# Designing a minibinder for a Campylobacterales four helix bundle protein

The target is a four helix bundle protein from Campylobacterales.

Target sequence: MTHDSVAYRFPEGNFYRKMVMFLKQLNLYLNHFPSHEKFGLALGIRNDAYVIFDLMVEGQKRHYKKTSLTELDVAVERLRMKLLLAYELGYFSYKTKSDTVVTCAMLSEKRYGVLSLQLDEIGRIVGGWIKKVKEELKW

Starting binder sequence: MDKFEKLFEELDAILEEVEDDEDDKEELIDEFATIIFAVYFSNDNDELDEEFMAFMRSQGYTEEEIDIIANNLDLGLEVFREFIKARAQ

The two are predicted to dock like this:
Amino acid sequence: MTHDSVAYRFPEGNFYRKMVMFLKQLNLYLNHFPSHEKFGLALGIRNDAYVIFDLMVEGQKRHYKKTSLTELDVAVERLRMKLLLAYELGYFSYKTKSDTVVTCAMLSEKRYGVLSLQLDEIGRIVGGWIKKVKEELKW
Amino acid sequence: MDKFEKLFEELDAILEEVEDDEDDKEELIDEFATIIFAVYFSNDNDELDEEFMAFMRSQGYTEEEIDIIANNLDLGLEVFREFIKARAQ
Repeated sequence: MTHDSVAYRFPEGNFYRKMVMFLKQLNLYLNHFPSHEKFGLALGIRNDAYVIFDLMVEGQKRHYKKTSLTELDVAVERLRMKLLLAYELGYFSYKTKSDTVVTCAMLSEKRYGVLSLQLDEIGRIVGGWIKKVKEELKW
Repeated sequence: MDKFEKLFEELDAILEEVEDDEDDKEELIDEFATIIFAVYFSNDNDELDEEFMAFMRSQGYTEEEIDIIANNLDLGLEVFREFIKARAQ
């Protein structure tokens, strides 16, 4: 029952935990998108994130993983580009209680930055998973 | 400058801009704690690990309680928010 002595470094299967953390962060920020995007880009981003989650589950359950992992790699890149688009459209620059232009601009960059970093880590996990499956198929 | 030092500097700078409103400060600290926690969760950083562990011990958490916190993302984030608040004071 001994856990890893380094806090928050979960052993094998940390993909699920990384996805949960990403989805928590993403949904907090999506709730602040303008109302005209509720069924547009905000919905598109949320749906793409859930597609990634679904493909993660499929990849873990199938004997033949190539299709799911190829789709997963593409889905991560599609979401990355939509997050960049949302950033370029200014959808992360909403106000908290602080009402300064400098604070909003700095928070916009940090909000997009954290999502981008989390998605990069998910992409690395997907890349490592693809590499492992390709090595197995060479037999 | 490592990314955590930079994040802490940016937090300090923003807190100076809103120093007259404790609710705004707490909201900013909460959001930065979430950001810093996400980066910490994604990267290895032995120094921050040690600081967070020391913080939890200083607050009276037992080693058994620290194990529980380390394996629960929601609880981990809540305690990490306390850590960032203490560090910002």

Nothing here is measured: all structures and binding effects are computational predictions.

## The binder's first two helices and the loop beyond

If we replace E with D at binder position 10, do we lose affinity? No, we are predicted to gain it, and the replacement stays. The starting design has no reliable bound model, whereas D10 in helix 1 packs against target K110 and forms a salt bridge with it. The shorter side chain may place its negative charge better.

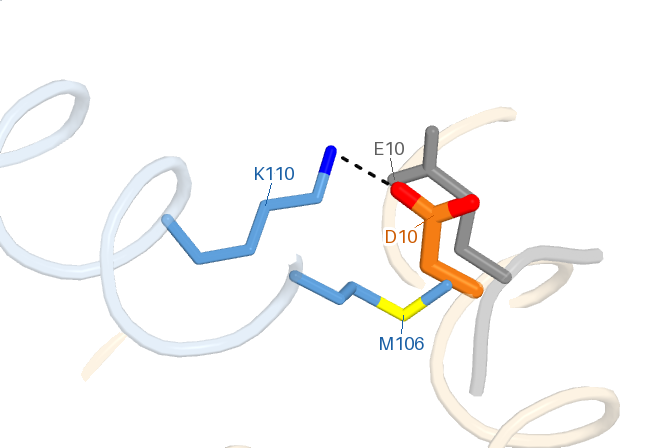
E to D at position 10 beside target M106 and K110, with the old side chain gray, the new one orange and target residues blue, as in all close-ups. These views use one predicted model apiece and draw its polar contacts as dashes; the description keeps to bonds found in a majority of the models.

What happens to binding if we go with D to E at position 44? Very little is predicted to change, so D stays. Neither side chain makes a lasting contact with the target from this loop.

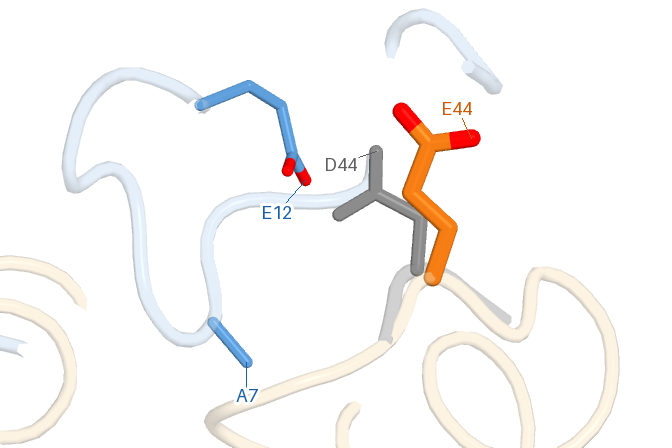
D to E at position 44, with target A7 and E12.

How should a variant with D to E at positions 23 and 24 and N to S at position 43 rank against the best design so far? Above it in predicted binding, and all three helix 2 replacements are kept. D24 only grazes target K97 and S98, while E24 hydrogen bonds to target T96 and S98 and packs against the latter. Position 23 remains out of contact, and S43 just reaches target K18. The longer reach of E24 is a plausible cause, though it is not tested alone.

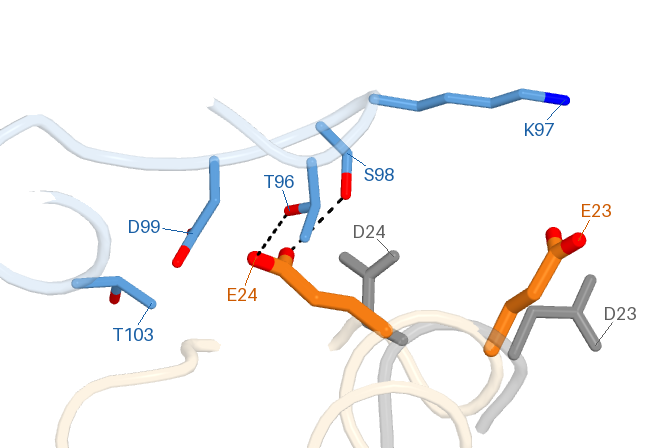
D to E at positions 23 and 24, with target T96, K97, S98, D99 and T103.

## Nonpolar side chains of helices 5 and 2

Should I prioritize L to K at position 73 when choosing binders to make? No, predicted binding falls sharply. L73 in helix 5 rests lightly against target F10, V20 and K24, and with lysine no dependable complex emerges. A positive charge probably sits poorly between nonpolar groups and another lysine.

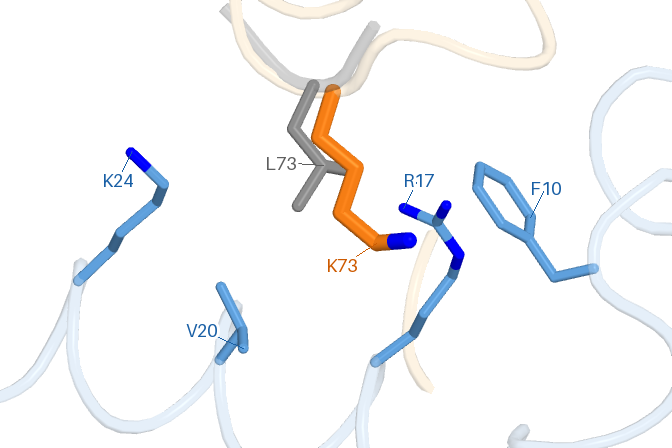
L to K at position 73, overlaid on the earlier pose, with target F10, R17, V20 and K24.

True or false: with L to W at position 28 and F to L at position 41, the binder no longer binds as well as the best design so far? True, it is predicted to bind far less well, with no convincing pose. Binder L28 normally packs against target L107, and binder F41 against target F10, R17, K18 and M21. Tryptophan may crowd the first site or leucine may fit the second poorly; the variant cannot separate them.

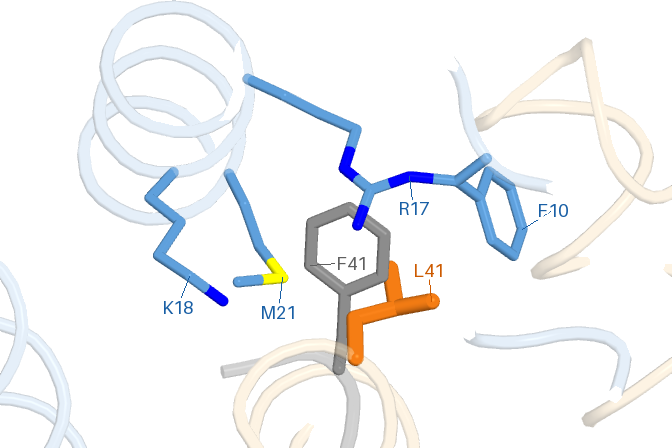
F to L at position 41, with target F10, R17, K18 and M21.

## Around the target's N-terminal stretch

Were the binder to carry D to P at position 49, D to S at position 67 and A to V at position 70, how would it fare? Likely on par with the best design so far, which remains in place. Binder D49 hydrogen bonds to target S5 and the backbone of V6 and A7, binder A70 packs against target V6 and R9, and binder D67 brushes target R9. All these contacts disappear with little predicted cost, suggesting that this stretch contributes little.

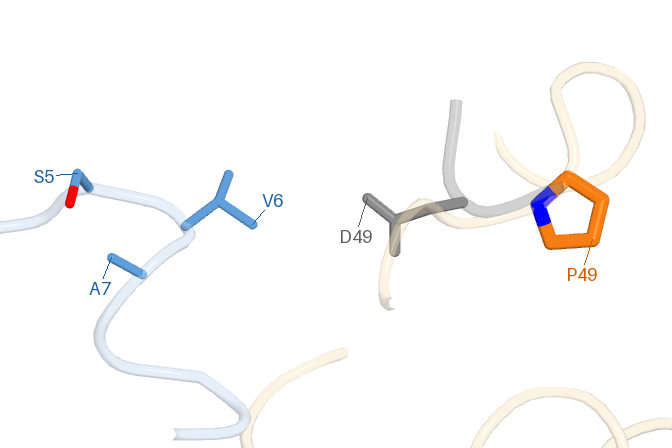
D to P at position 49, with target S5, V6 and A7.

If we make E to T at position 17, A to T at position 38 and D to E at position 49, do we lose affinity? Yes, predicted affinity falls, and the binder shifts on the target. T17 gains only faint contact with target S98 and T103. Position 38 trades target Q25 for V114, L117 and Q118, while E49 still bonds to target S5 but loses the backbone hydrogen bonds. Binder F41 also leaves target R17. The branched threonine at 38 may displace helix 2, though the other replacements could contribute.

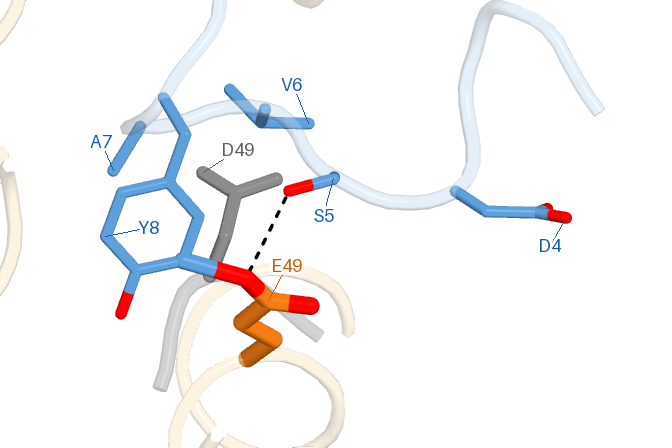
D to E at position 49, with target D4, S5, V6, A7 and Y8.

What happens to binding with E to Y at position 17, Y to M at position 40 and D to E at position 67? It is roughly unchanged in the prediction, and none is kept. Y17 adds packing against target V102, while position 40 loses target V6 and position 67 its slight touch on target R9. Binder F41 and D49 also lose contacts with target F10 and S5, respectively. The changes may cancel, or may all matter little.

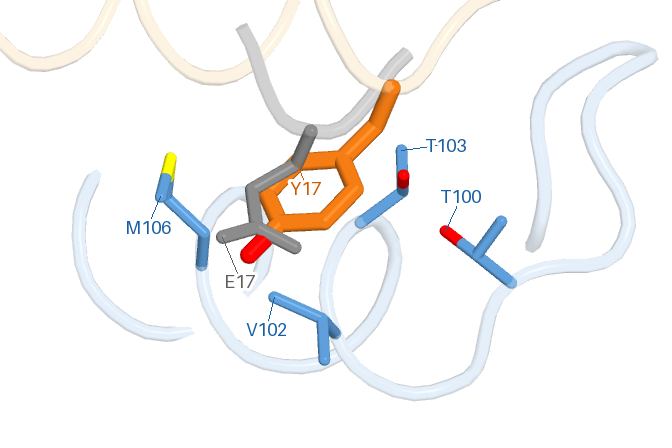
E to Y at position 17, with target T100, V102, T103 and M106.

## Helix 2 and its neighbors

Where does a variant with A to E at position 13, E to F at position 31 and I to Q at position 35 rank? Far below the best design so far in predicted binding, without a trustworthy pose. A13 makes no stable contact, but binder E31 forms a salt bridge with target R111 and binder I35 packs against target V114. Removing that charge pair and making a nonpolar contact polar could each do harm.

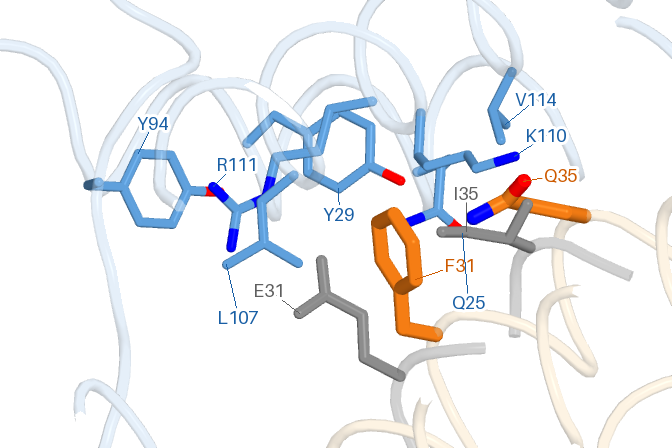
E to F at position 31 and I to Q at position 35, with target Q25, Y29, Y94, L107, K110, R111 and V114.

Should I prioritize E to D at position 24 together with F to M at position 41? No, predicted binding drops steeply and the pose becomes uncertain. Aspartate may be too short for the hydrogen bonds E24 makes to target T96 and S98. Flexible methionine may also fit differently where F41 meets target F10, R17, K18 and M21. Neither effect is isolated.

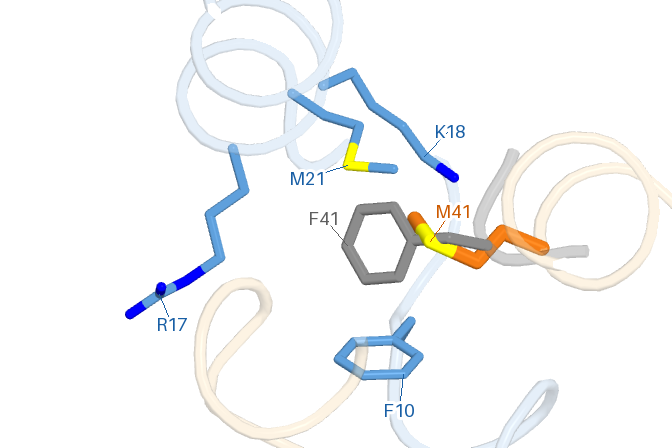
F to M at position 41, with target F10, R17, K18 and M21.

True or false: T to S at position 34 with S to L at position 43 weakens binding? False; predicted binding improves, and both carry forward. T34 only skims target Q25 and L28, whereas S34 hydrogen bonds to Q25. Position 43 exchanges a faint touch on target K18 for nonpolar packing against target L117, and binder D44 gains a salt bridge with that K18. Together these may outweigh lost packing against target V6 and F10.

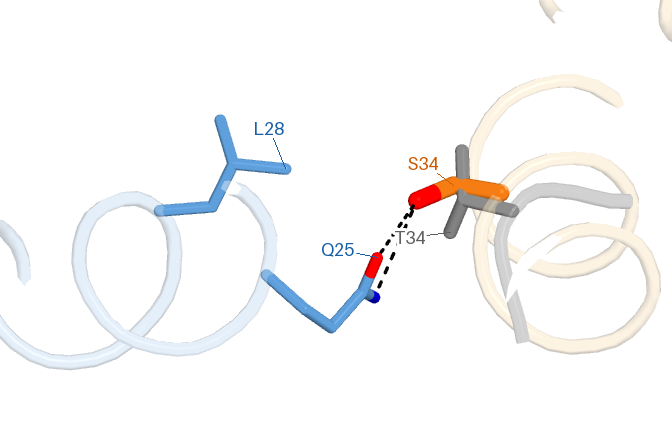
T to S at position 34, with target Q25 and L28.

Were this newer binder to carry D to E at position 44, how would it fare? Likely better than the best design so far, and E44 is adopted. The salt bridge from D44 to target K18 disappears and E44 makes no lasting contact, so the contacts do not explain the predicted gain. The same replacement is neutral in the earlier design, suggesting that its effect depends on the surrounding sequence.

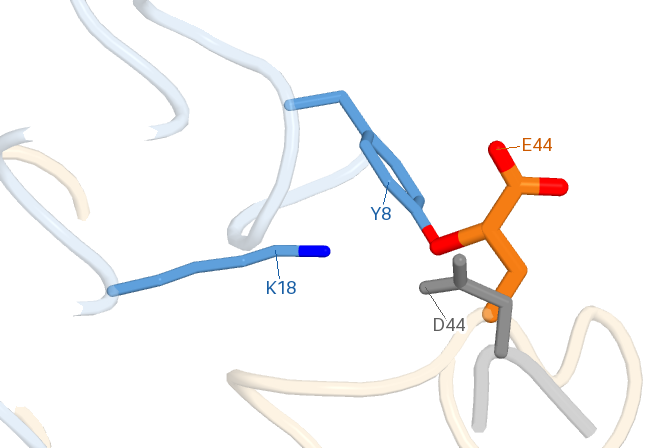
D to E at position 44, with target Y8 and K18.

If we make A to G at position 38, F to V at position 41 and D to G at position 49, do we lose affinity? No, the prediction is a gain, and all three stay. G38, like alanine, lightly touches target M21, Q25, V114 and Q118. V41 keeps target M21 but gives up R17 and K18, and G49 releases target S5. Binder E31 now packs against target L107 and binder S42 against target Q118, although binder L43 leaves target L117. Smaller side chains may let helix 2 settle more snugly.

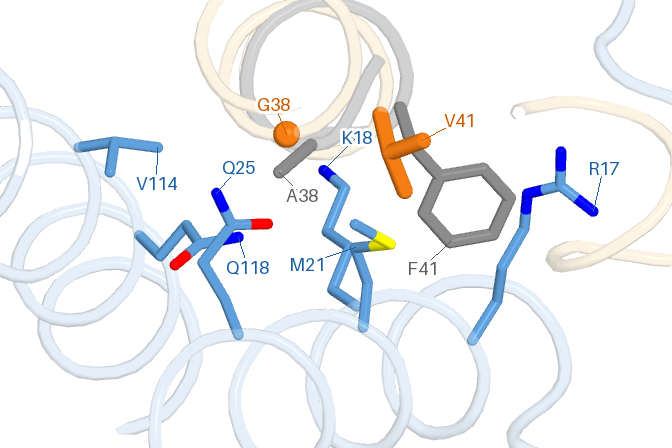
F to V at position 41 and A to G at position 38, with target R17, K18, M21, Q25, V114 and Q118.

What happens if we go with V to D at position 41, E to L at position 44 and N to K at position 71? Predicted binding gets weaker. D41 retains target M21 and adds a salt bridge and backbone hydrogen bond to target K18. L44 stays out of contact, and position 71 moves from grazing target Y8 and R17 to grazing R9 and F10. Despite some gains elsewhere, binder K3, L28 and S34 lose their contacts with target L117, L107 and Q25, respectively, which may cost more than the new salt bridge provides.

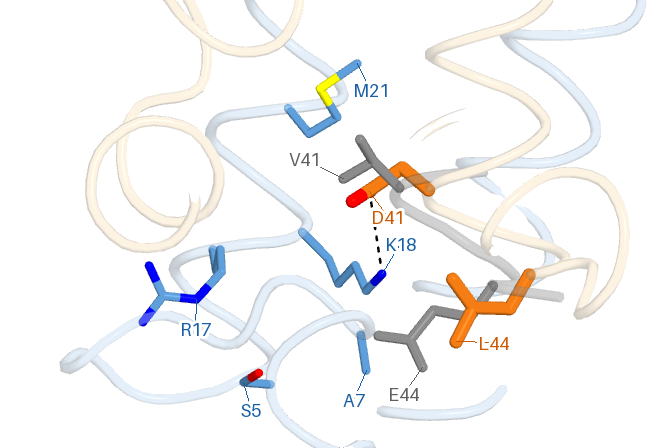
V to D at position 41 and E to L at position 44, with target S5, A7, R17, K18 and M21.

## Across the binder's helices

How should A to I at position 13 with E to Q at position 51 rank? Level with the best design so far in predicted binding, so neither is adopted. These positions, in helices 1 and 3, make no consistent target contact before or after.

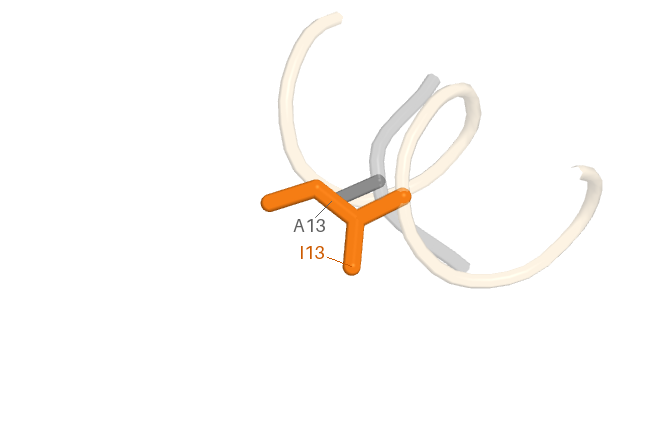
A to I at position 13, with no target residue near enough to draw.

Should I prioritize I to H at position 35? No, this replacement alone greatly weakens predicted binding and leaves no reliable pose. I35 packs against target K110 and V114. Histidine's flat, polar ring probably suits this spot poorly, in keeping with the earlier variant that carries polar glutamine here.

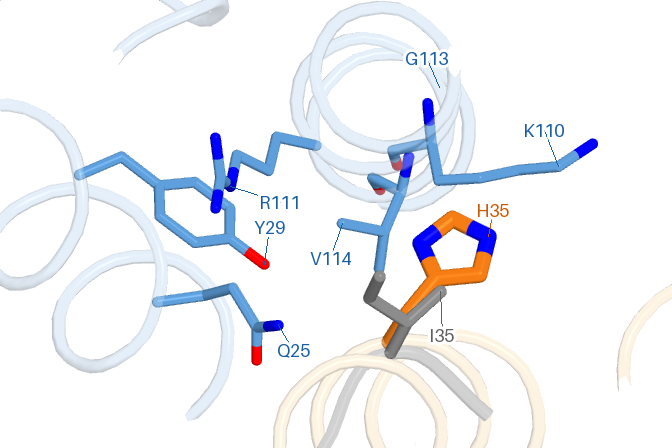
I to H at position 35, overlaid on the earlier pose, with target Q25, Y29, K110, R111, G113 and V114.

True or false: D to P at position 10, F to H at position 32 and L to V at position 73 together weaken binding? True, by a wide predicted margin, and no credible complex remains. Proline removes the salt bridge to target K110 and may disrupt helix 1. Histidine is more polar than F32, which packs against target L107 and K110. Valine is shorter than L73, which now spans target R17, V20, M21 and K24. Any of the three could be responsible.

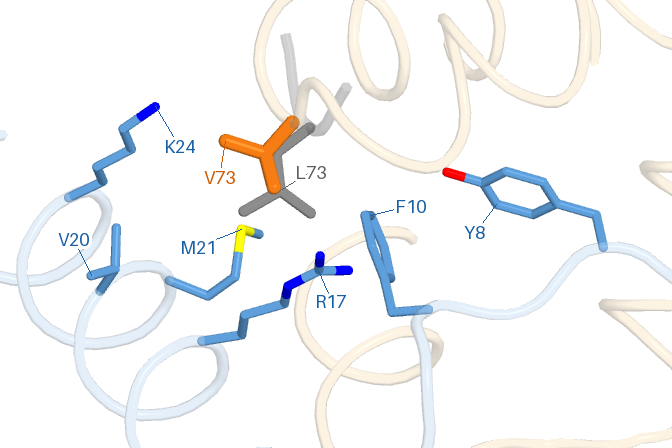
L to V at position 73, with target Y8, F10, R17, V20, M21 and K24.

Were the binder to carry E to H at position 24 and V to F at position 41, how would it fare? Likely worse than the best design so far. E24 packs against target S98, and H24 adds hydrogen bonds to target D99 and the S98 backbone. F41 reaches target R17 as well as M21. However, binder A70 and L73 lose target R17, and binder S42 loses target E121. The restored ring may displace useful neighbors, though histidine's share is unknown.

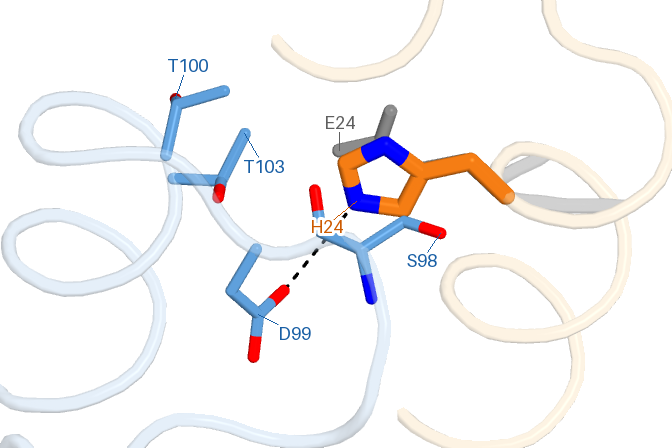
E to H at position 24, with target S98, D99, T100 and T103.

## What the target wants from a binder

The best design overall has D10, E23, E24, S34, G38, V41, L43, E44 and G49. It is predicted to bind far better than the start, with a confidently modelled interface.

Final binder sequence: MDKFEKLFEDLDAILEEVEDDEEEKEELIDEFASIIFGVYVSLENDELGEEFMAFMRSQGYTEEEIDIIANNLDLGLEVFREFIKARAQ

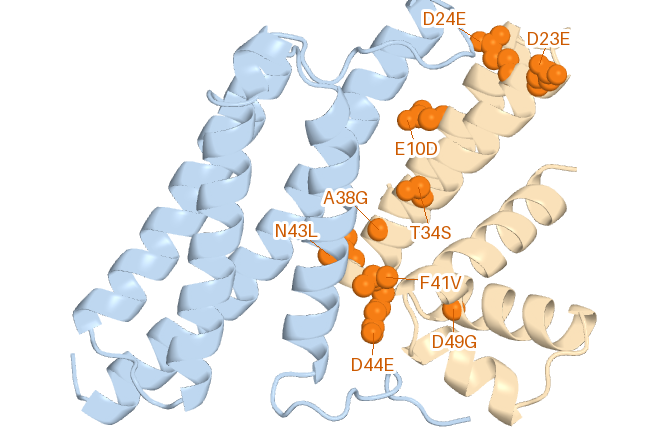
The final complex, with the target pale blue, the binder pale orange and side chains that differ from the start as orange spheres.

The predictions favor a nonpolar center on binder helix 2, with L28, F32, I35 and V39 covering target L107, K110, V114 and L117. Binder F37, V41 and L73 gather around target M21. Single replacements support I35 and L73 most directly.

They also favor acidic side chains facing the target's positive charges: binder D10 with target K110, E31 with R111 and D74 with K24. Binder E24 and E27 meet the target loop at S98, and binder S34 hydrogen bonds to target Q25. Small residues at binder positions 38 and 41 appear helpful, although they are only tested in combinations. Binder E44 is favored for reasons the contacts do not reveal.

The predictions argue against histidine at position 35 and lysine at position 73, and more tentatively against proline at position 10 or added bulk at positions 28 and 38. Contacts with the target's N-terminal stretch seem dispensable, and a new hydrogen bond or salt bridge may bring no benefit if established packing is lost.